A minibinder against a Pseudomonas tail fiber assembly protein

The surface that the binder covered on this Pseudomonas tail fiber assembly protein had two main parts. One was a glutamate-rich helix with the proline-rich loop leading into it. The other lay near the N terminus, where a short helix presented leucine and tyrosine side chains beside a strand.

Target sequence: MTNVFFSASTLGFYPAEDQALYEEAGSWPTDAKLLVDPLATLYWKVSAPPGKQLGANSAGEPVWVDPPAPSPEEVLITNSSERDRLLGIATLAIAPLQDALDLEDAKDEDIALLKSWKQYRVAVNRVLLNNPLPVWPEQP

Starting binder, 75 residues: SETVYELRRRRQREEHRRILREAKRRLEEAGIESEKIRKVIEMIKDELDSGAAGQNPEISVLAVAILKAKRKAKQ

In silico complex, binder last:
């Protein structure tokens, strides 16, 4: 028998032997619920399955749940990072082609490729970063 | 680039490091000797790594760590 409480409000596990210590600290949750055997063994000190995280059901018991949808802030951060990565790739591809053109040493295939990369870079920069399901343009 | 999952994991690691630094600071302010501080910090780290403090560990872990450290310092 495992002697541990679970709090849905904190998503935390609290060993019964430490209850007095938590109460002295003012940190014992008011919704602490003593777990019965299979719940403690299944969830306490157990890594979540891939793609899951710890949550609580309406009975105040631990369960594995899907992660929440990305927040607007998380969407902006991750989309900005992807855009910056793609802009960097495009810029590195463009530089030698533009140099060849500037030096009057570009072949027709270089000019066509340069145009395609520039079109790509313009399109990448126009993707809305606040869109949680952005569609990035296809690279040349 | 960094996925939402990777961003969340990185932020969790950053938060755990912040909690450990704050715990160490409070133990130092309480006059606890360095070796006992090290032991308490390892105990807190084990609780964070195991998930025992849940997904919002800050206040309860810090409070319990401080009280455990004060109790061990008197031994």
């Amino acid at each position: 028998m495992t002697n541990v409480f679970f709090s849905a409000s904190t998503l935390g596990f609290y060993p019964a032997e430490d209850q007095a210590l938590y109460e002295e600290a003012g940190s014992w949750p008011t919704d602490a619920k003593l777990l019965v055997d299979p719940l403690a063994t299944l969830y306490w000190k157990v890594s979540a399955p891939p793609g899951k995280q710890l949550g609580a059901n309406s009975a105040g018991e631990p369960v594995w749940v899907d992660p929440p949808a990305p927040s607007p802030e998380e969407v902006l951060i991750t989309n900005s990072s992807e855009r910056d990565r793609l802009l960097g790739i495009a810029t590195l591809a463009i530089a030698p082609l533009q140099d060849a053109l500037d030096l009057e040493d570009a072949k027709d295939e270089d000019i066509a490729l340069l145009k395609s990369w520039k079109q790509y870079r313009v399109a990448v920069n126009r993707v809305l970063l606040n869109n949680p399901l952005p569609v990035w343009p296809e690279q040349p | 680039s960094e996925t939402v999952y990777e961003l969340r994991r990185r932020r969790q690691r950053e938060e755990h490091r912040r909690i450990l630094r704050e715990a160490k600071r409070r133990l130092e302010e309480a006059g606890i000797e360095s070796e006992k501080i090290r032991k308490v910090i390892e105990m807190i780290k084990d609780e964070l790594d195991s998930g025992a403090a849940g997904q919002n560990p800050e206040i309860s872990v810090l409070a319990v760590a401080i009280l455990k450290a004060k109790r061990k310092a008197k031994q």

At the outset, the binder's first helix lay against target P68 to E82, its third helix covered target D18 to A25, and the loop before that third helix reached target L11. All structures and binding outcomes described here were computed, and none was measured. Each mutant was made from the running best and compared with it.

The first mutant combined S50I, in the binder's second helix, with A52M in the following loop. S50 had no lasting target contact, and A52 only grazed target F13. The pair was expected to leave affinity about the same and was not kept. I50 leaned on target K45 while M52 found no stable partner, so the extra hydrophobic bulk apparently bought little.

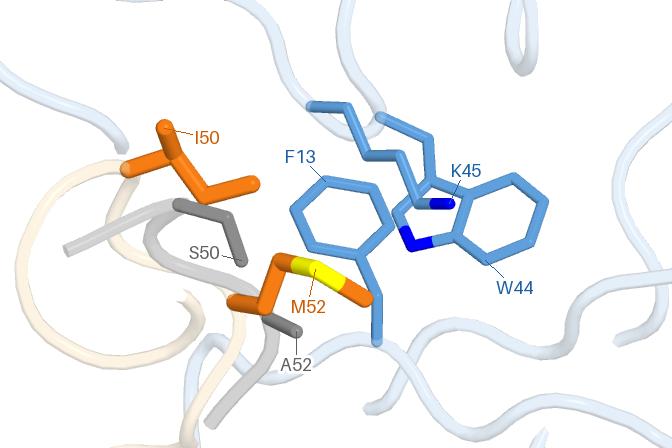
S50I and A52M near target F13, W44 and K45, with old side chains in gray, new ones in orange and target residues in blue. Here and below, any dashes link polar atoms that lie close in one sampled model; the description keeps to bonds found in a majority of the models.

A63P changed a third-helix alanine that brushed target A25 and S27. This was expected to enhance affinity, and it became the running best. The proline touched the same residues just as lightly, but binder N56 gained a hydrogen bond to the backbone of target T10, and binder S60 traded packing against target Y22 for a backbone hydrogen bond to it. Proline restricts the backbone and may have reseated the start of the helix.

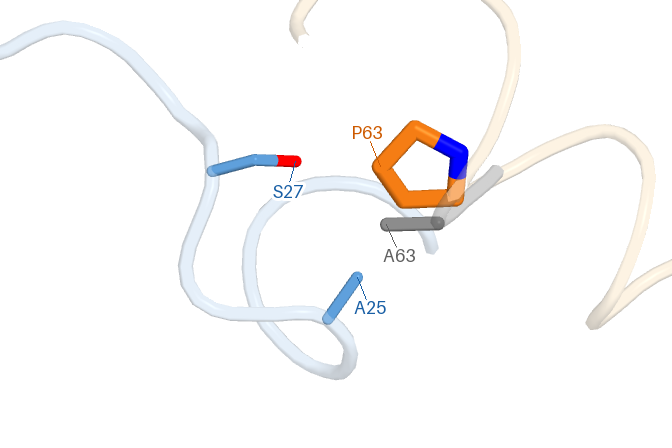
A63P beside target A25 and S27.

Next door, V64L enlarged a binder side chain resting on target D18, L21 and Y22. Expected affinity hardly moved, and valine stayed. Leucine reached the same partners, suggesting that this largely hydrophobic patch had room for another carbon but no need of it.

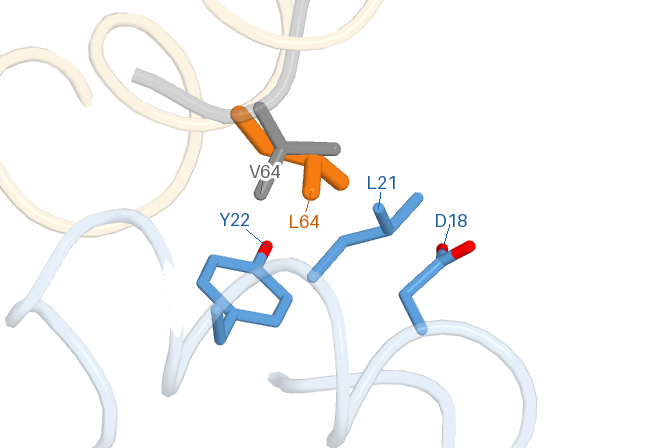
V64L with target D18, L21 and Y22.

In the binder's first helix, V4N replaced a valine that lay against target P70. The mutation was expected to reduce affinity and was dropped. Asparagine hydrogen-bonded to target T78 but left the proline, and an exposed polar bond was probably poor compensation for nonpolar contact with that ring.

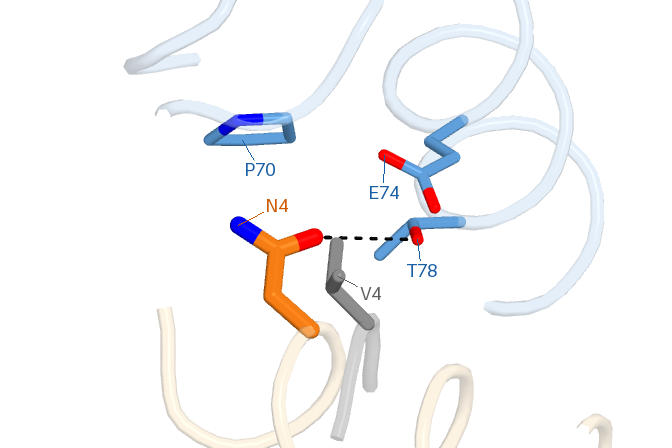
V4N among target P70, E74 and T78.

I19V and I59K came together. Binder I19, in the first helix, had no persistent target contact, while I59, in the third, skimmed target Y14, Y22 and S27. The double mutant was expected to enhance affinity and took over as the running best. V19 remained off the interface, and K59 made a backbone hydrogen bond to target S27. Binder A52 gained a backbone-to-backbone hydrogen bond with target F13, and binder E47 and S50 engaged target K45, although binder Q55 and N56 lost hydrogen bonds to target L11 and T10. The loop seemed to have resettled along the strand, but neither mutation could be credited alone.

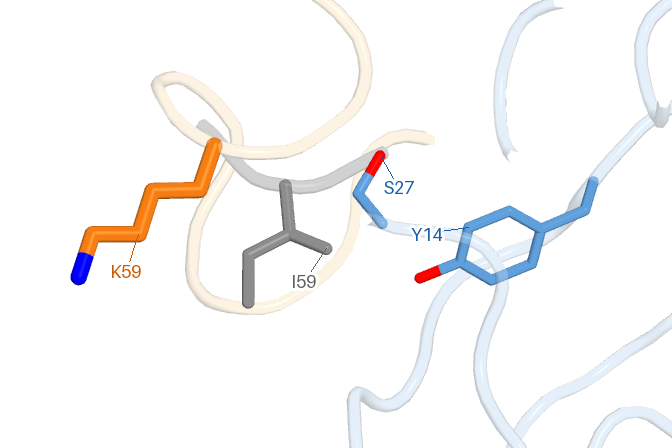
I59K near target Y14 and S27.

The next mutant paired R8Y with G54W. Binder R8 had formed a salt bridge with target E74 and hydrogen bonds to the backbone of target P68 and A69, while the loop residue G54 lightly touched target T10, L11 and G12. A large reduction in affinity was expected, and both mutations were discarded. The binder shifted, with Y8 against target P67 and W54 holding no steady contact. Tyrosine could not reproduce arginine's charge and multiple hydrogen-bond donors, though replacing a flexible glycine with tryptophan may also have strained the loop.

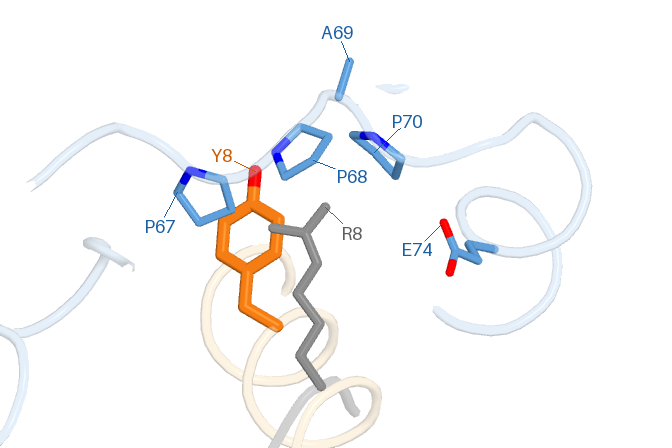
R8Y with target P67, P68, A69, P70 and E74.

A52M was then tried alone, at a point when the binder's alanine both packed against target F13 and shared a backbone hydrogen bond with it. It was expected to make little difference to affinity, so alanine remained. Methionine kept the hydrogen bond and moved its packing to target W44 and K45, while binder E47 and S50 lost hold of that lysine. The gains and losses plausibly cancelled.

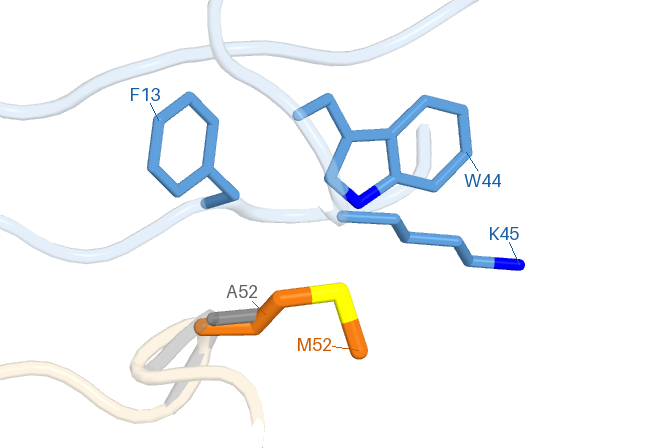
A52M beside target F13, W44 and K45.

L7N altered a first-helix leucine that sat on target E74 and I77. Affinity was expected to fall, and the mutant was set aside. Asparagine contacted target T78 instead, the binder's N terminus moved toward target L133 and W136, and binder R11 lost its salt bridge with target E73. The leucine's hydrophobic fit against I77 had probably helped hold the helix in register.

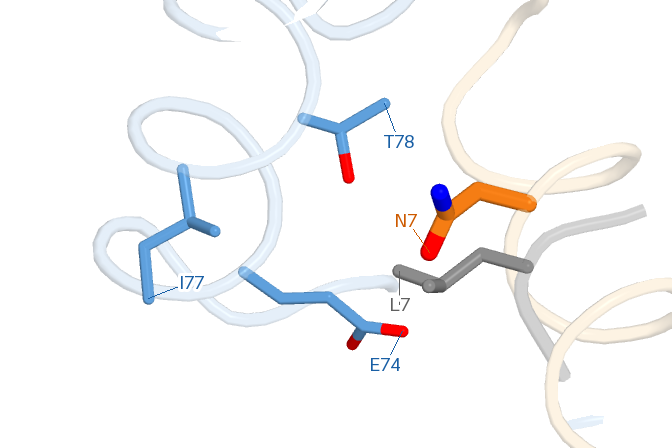
L7N with target E74, I77 and T78.

L7R put a long, positive side chain in place of the same leucine on target E74 and I77. This one was expected to reduce affinity sharply, and leucine stayed. Arginine also ended up on target T78, and the bridge from binder R11 to target E73 again disappeared. Despite the nearby glutamates, the position appeared to call for nonpolar packing rather than complementary charge.

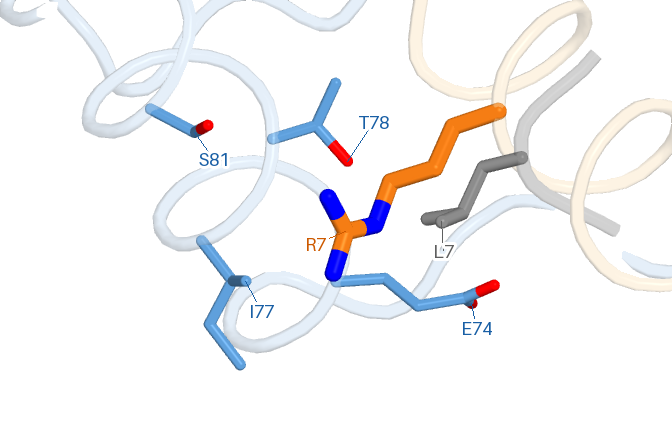
L7R with target E74, I77, T78 and S81.

Back in the binder's loop, A52Y placed an aromatic ring where alanine met target F13. The mutation was expected to reduce affinity and was not retained. Tyrosine preserved the backbone hydrogen bond and packed against target F13, W44 and K45, while binder E47 and S50 let go of K45. Methionine had caused the same losses without penalty, so the contacts did not explain the result; perhaps the rigid ring was harder to accommodate.

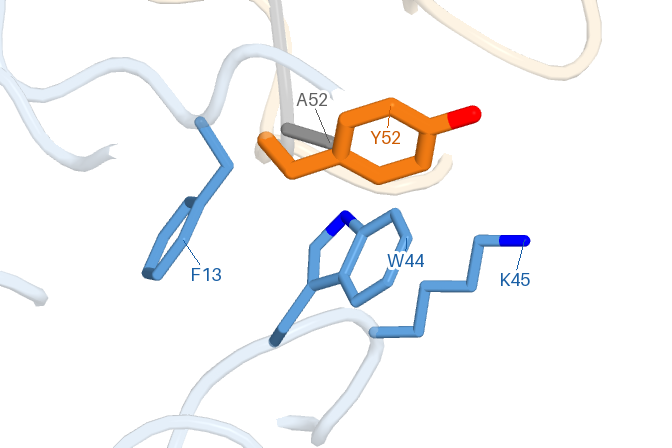
A52Y beside target F13, W44 and K45.

E2S shortened a residue at the binder's N terminus that only brushed target T78 and S81. Expected affinity was essentially unchanged, and the running best stood. Serine made no lasting contact, and binder S1 lost its hold on target E82, suggesting that this tip contributed little.

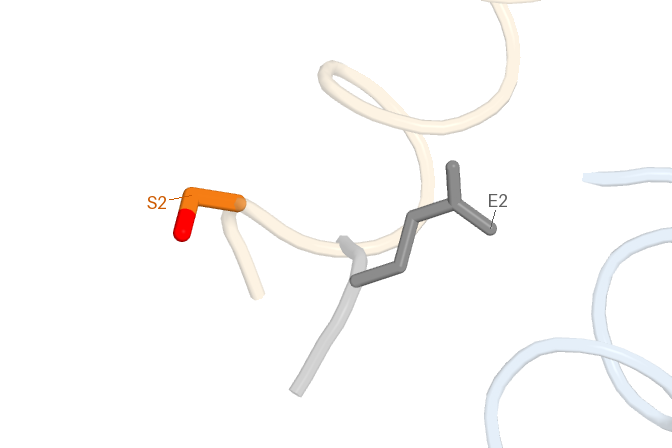
E2S, with the old binder laid onto the new pose and no target residue close enough to be drawn.

M43D introduced a negative charge in the binder's second helix, where methionine had no steady contact with the target. It was expected to enhance affinity and became the running best. Aspartate stayed off the interface too. Binder R8 gained packing against target E74, and the salt bridge between binder E47 and target K45 was lost. These changes offered no clear explanation, and the effect may have come through the binder's own conformation.

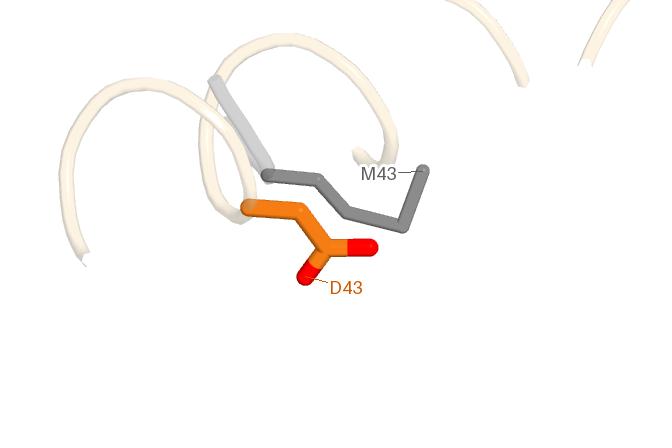
M43D, with no target residue close enough to be drawn.

L7R returned alongside K68L. Binder L7 lay on target E74 and I77, while K68, in the third helix, formed a salt bridge with target D18 and packed against target L21. The combination was expected to reduce affinity greatly and was rejected. R7 again went to target T78, and L68 kept the L21 contact without the bridge. Since L7R alone had already carried a large penalty, the cost of K68L could not be read from this mutant.

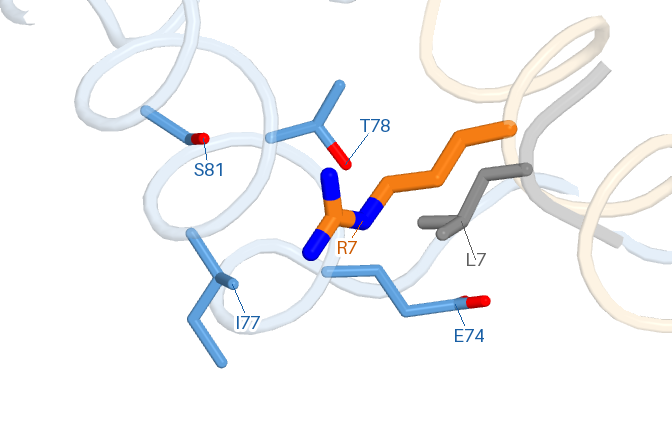
L7R among target E74, I77, T78 and S81.

V64A trimmed the binder valine lying on target L21 and Y22. A steep drop in affinity was expected, and valine was kept. Alanine still touched both residues, so the list of partners concealed the difference. Given that leucine had been tolerated, the likely cause was too little hydrophobic bulk to fill the space.

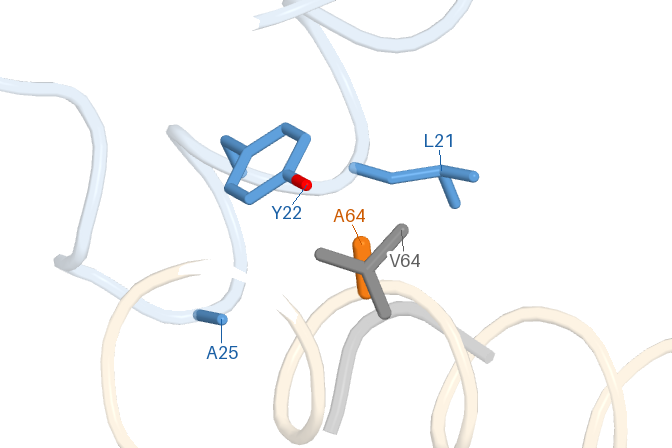
V64A against target L21, Y22 and A25.

Another mutant joined R8S with A52M, replacing the binder arginine that held target P68, A69 and E74 and the alanine paired with target F13. It was expected to reduce affinity substantially and was not carried forward. The binder slid into a different pose, with S8 on target P67, and M52 touched target K45 but lost the F13 hydrogen bond. A52M alone had been neutral on an earlier running best, which pointed to the missing arginine as the likelier cause.

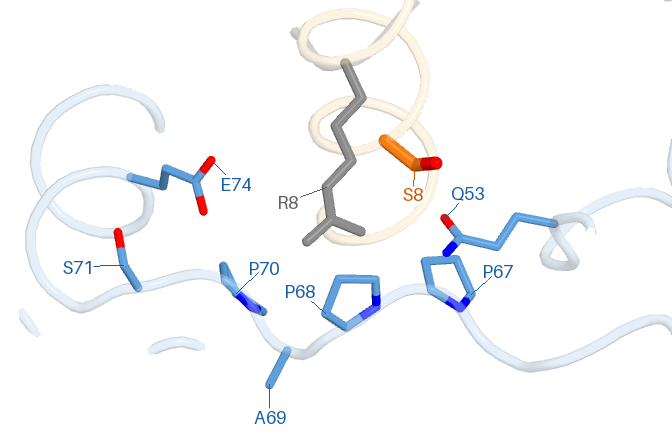
R8S with target Q53, the stretch from P67 to S71, and E74.

A52P was combined with the reversion P63A. Binder A52 had its packing and backbone hydrogen bond with target F13, and P63 rested on target A25. Together the mutations were expected to reduce affinity severely, and neither was kept. P52 left F13 and merely grazed target L11, V46, A48 and L54, binder Q55 lost its backbone hydrogen bond with target T10, and A63 only brushed target A25. Proline, rigid and lacking an amide hydrogen, may have disrupted the loop's pairing, but the reversion also undid an earlier gain, so the blame could not be divided.

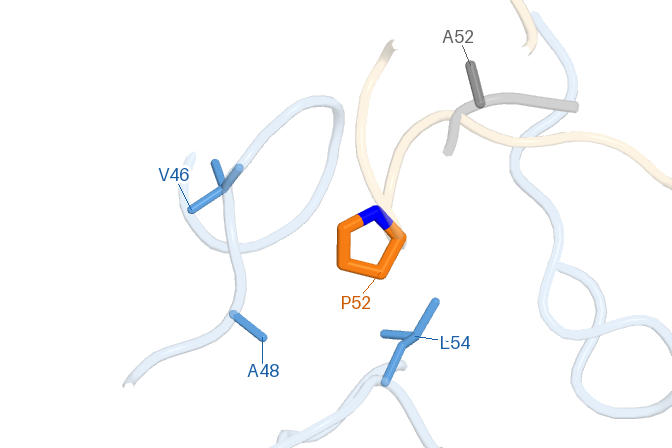
A52P near target V46, A48 and L54, with the old binder laid onto the new pose.

The best design overall carried I19V, M43D, I59K and A63P. It was expected to have much higher affinity than the starting binder, and its interface was modelled with confidence.

Final binder: SETVYELRRRRQREEHRRVLREAKRRLEEAGIESEKIRKVIEDIKDELDSGAAGQNPEKSVLPVAILKAKRKAKQ

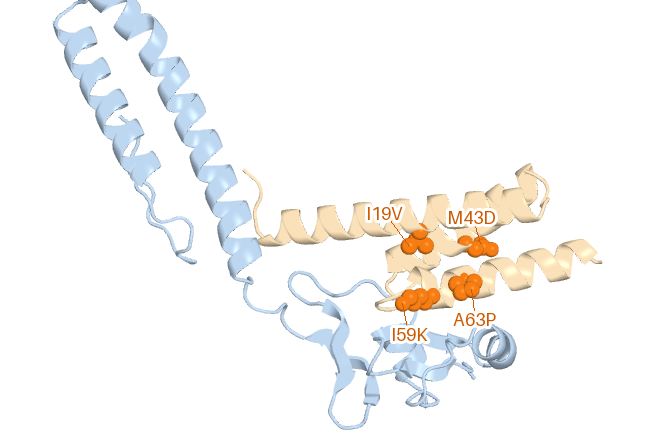
The whole final complex, with the target in pale blue, the binder in pale orange and the side chains that differ from the start as orange spheres.

On the target's acidic helix and the loop before it, the predictions favored nonpolar binder residues beside positive ones: valine at 4 on target P70, leucine at 7 on target I77, and arginine at 8 reaching target E74 and the loop backbone, although that arginine was never changed alone. On target L21 and Y22 they favored valine or leucine at binder position 64, with proline just before it. Binder R11, K68 and R71 formed salt bridges with target E73, D18 and E24, but their individual worth was not established.

Between these patches, the predictions favored a binder loop pairing through its backbone with target T10 and F13, with alanine sufficient at 52. They also favored aspartate at binder position 43 and the combination of V19 and K59, for less clear reasons. The changes to avoid were asparagine at 4, polar or charged residues at 7, alanine at 64, tyrosine at 52, and probably also proline at 52 or any loss of the arginine at 8.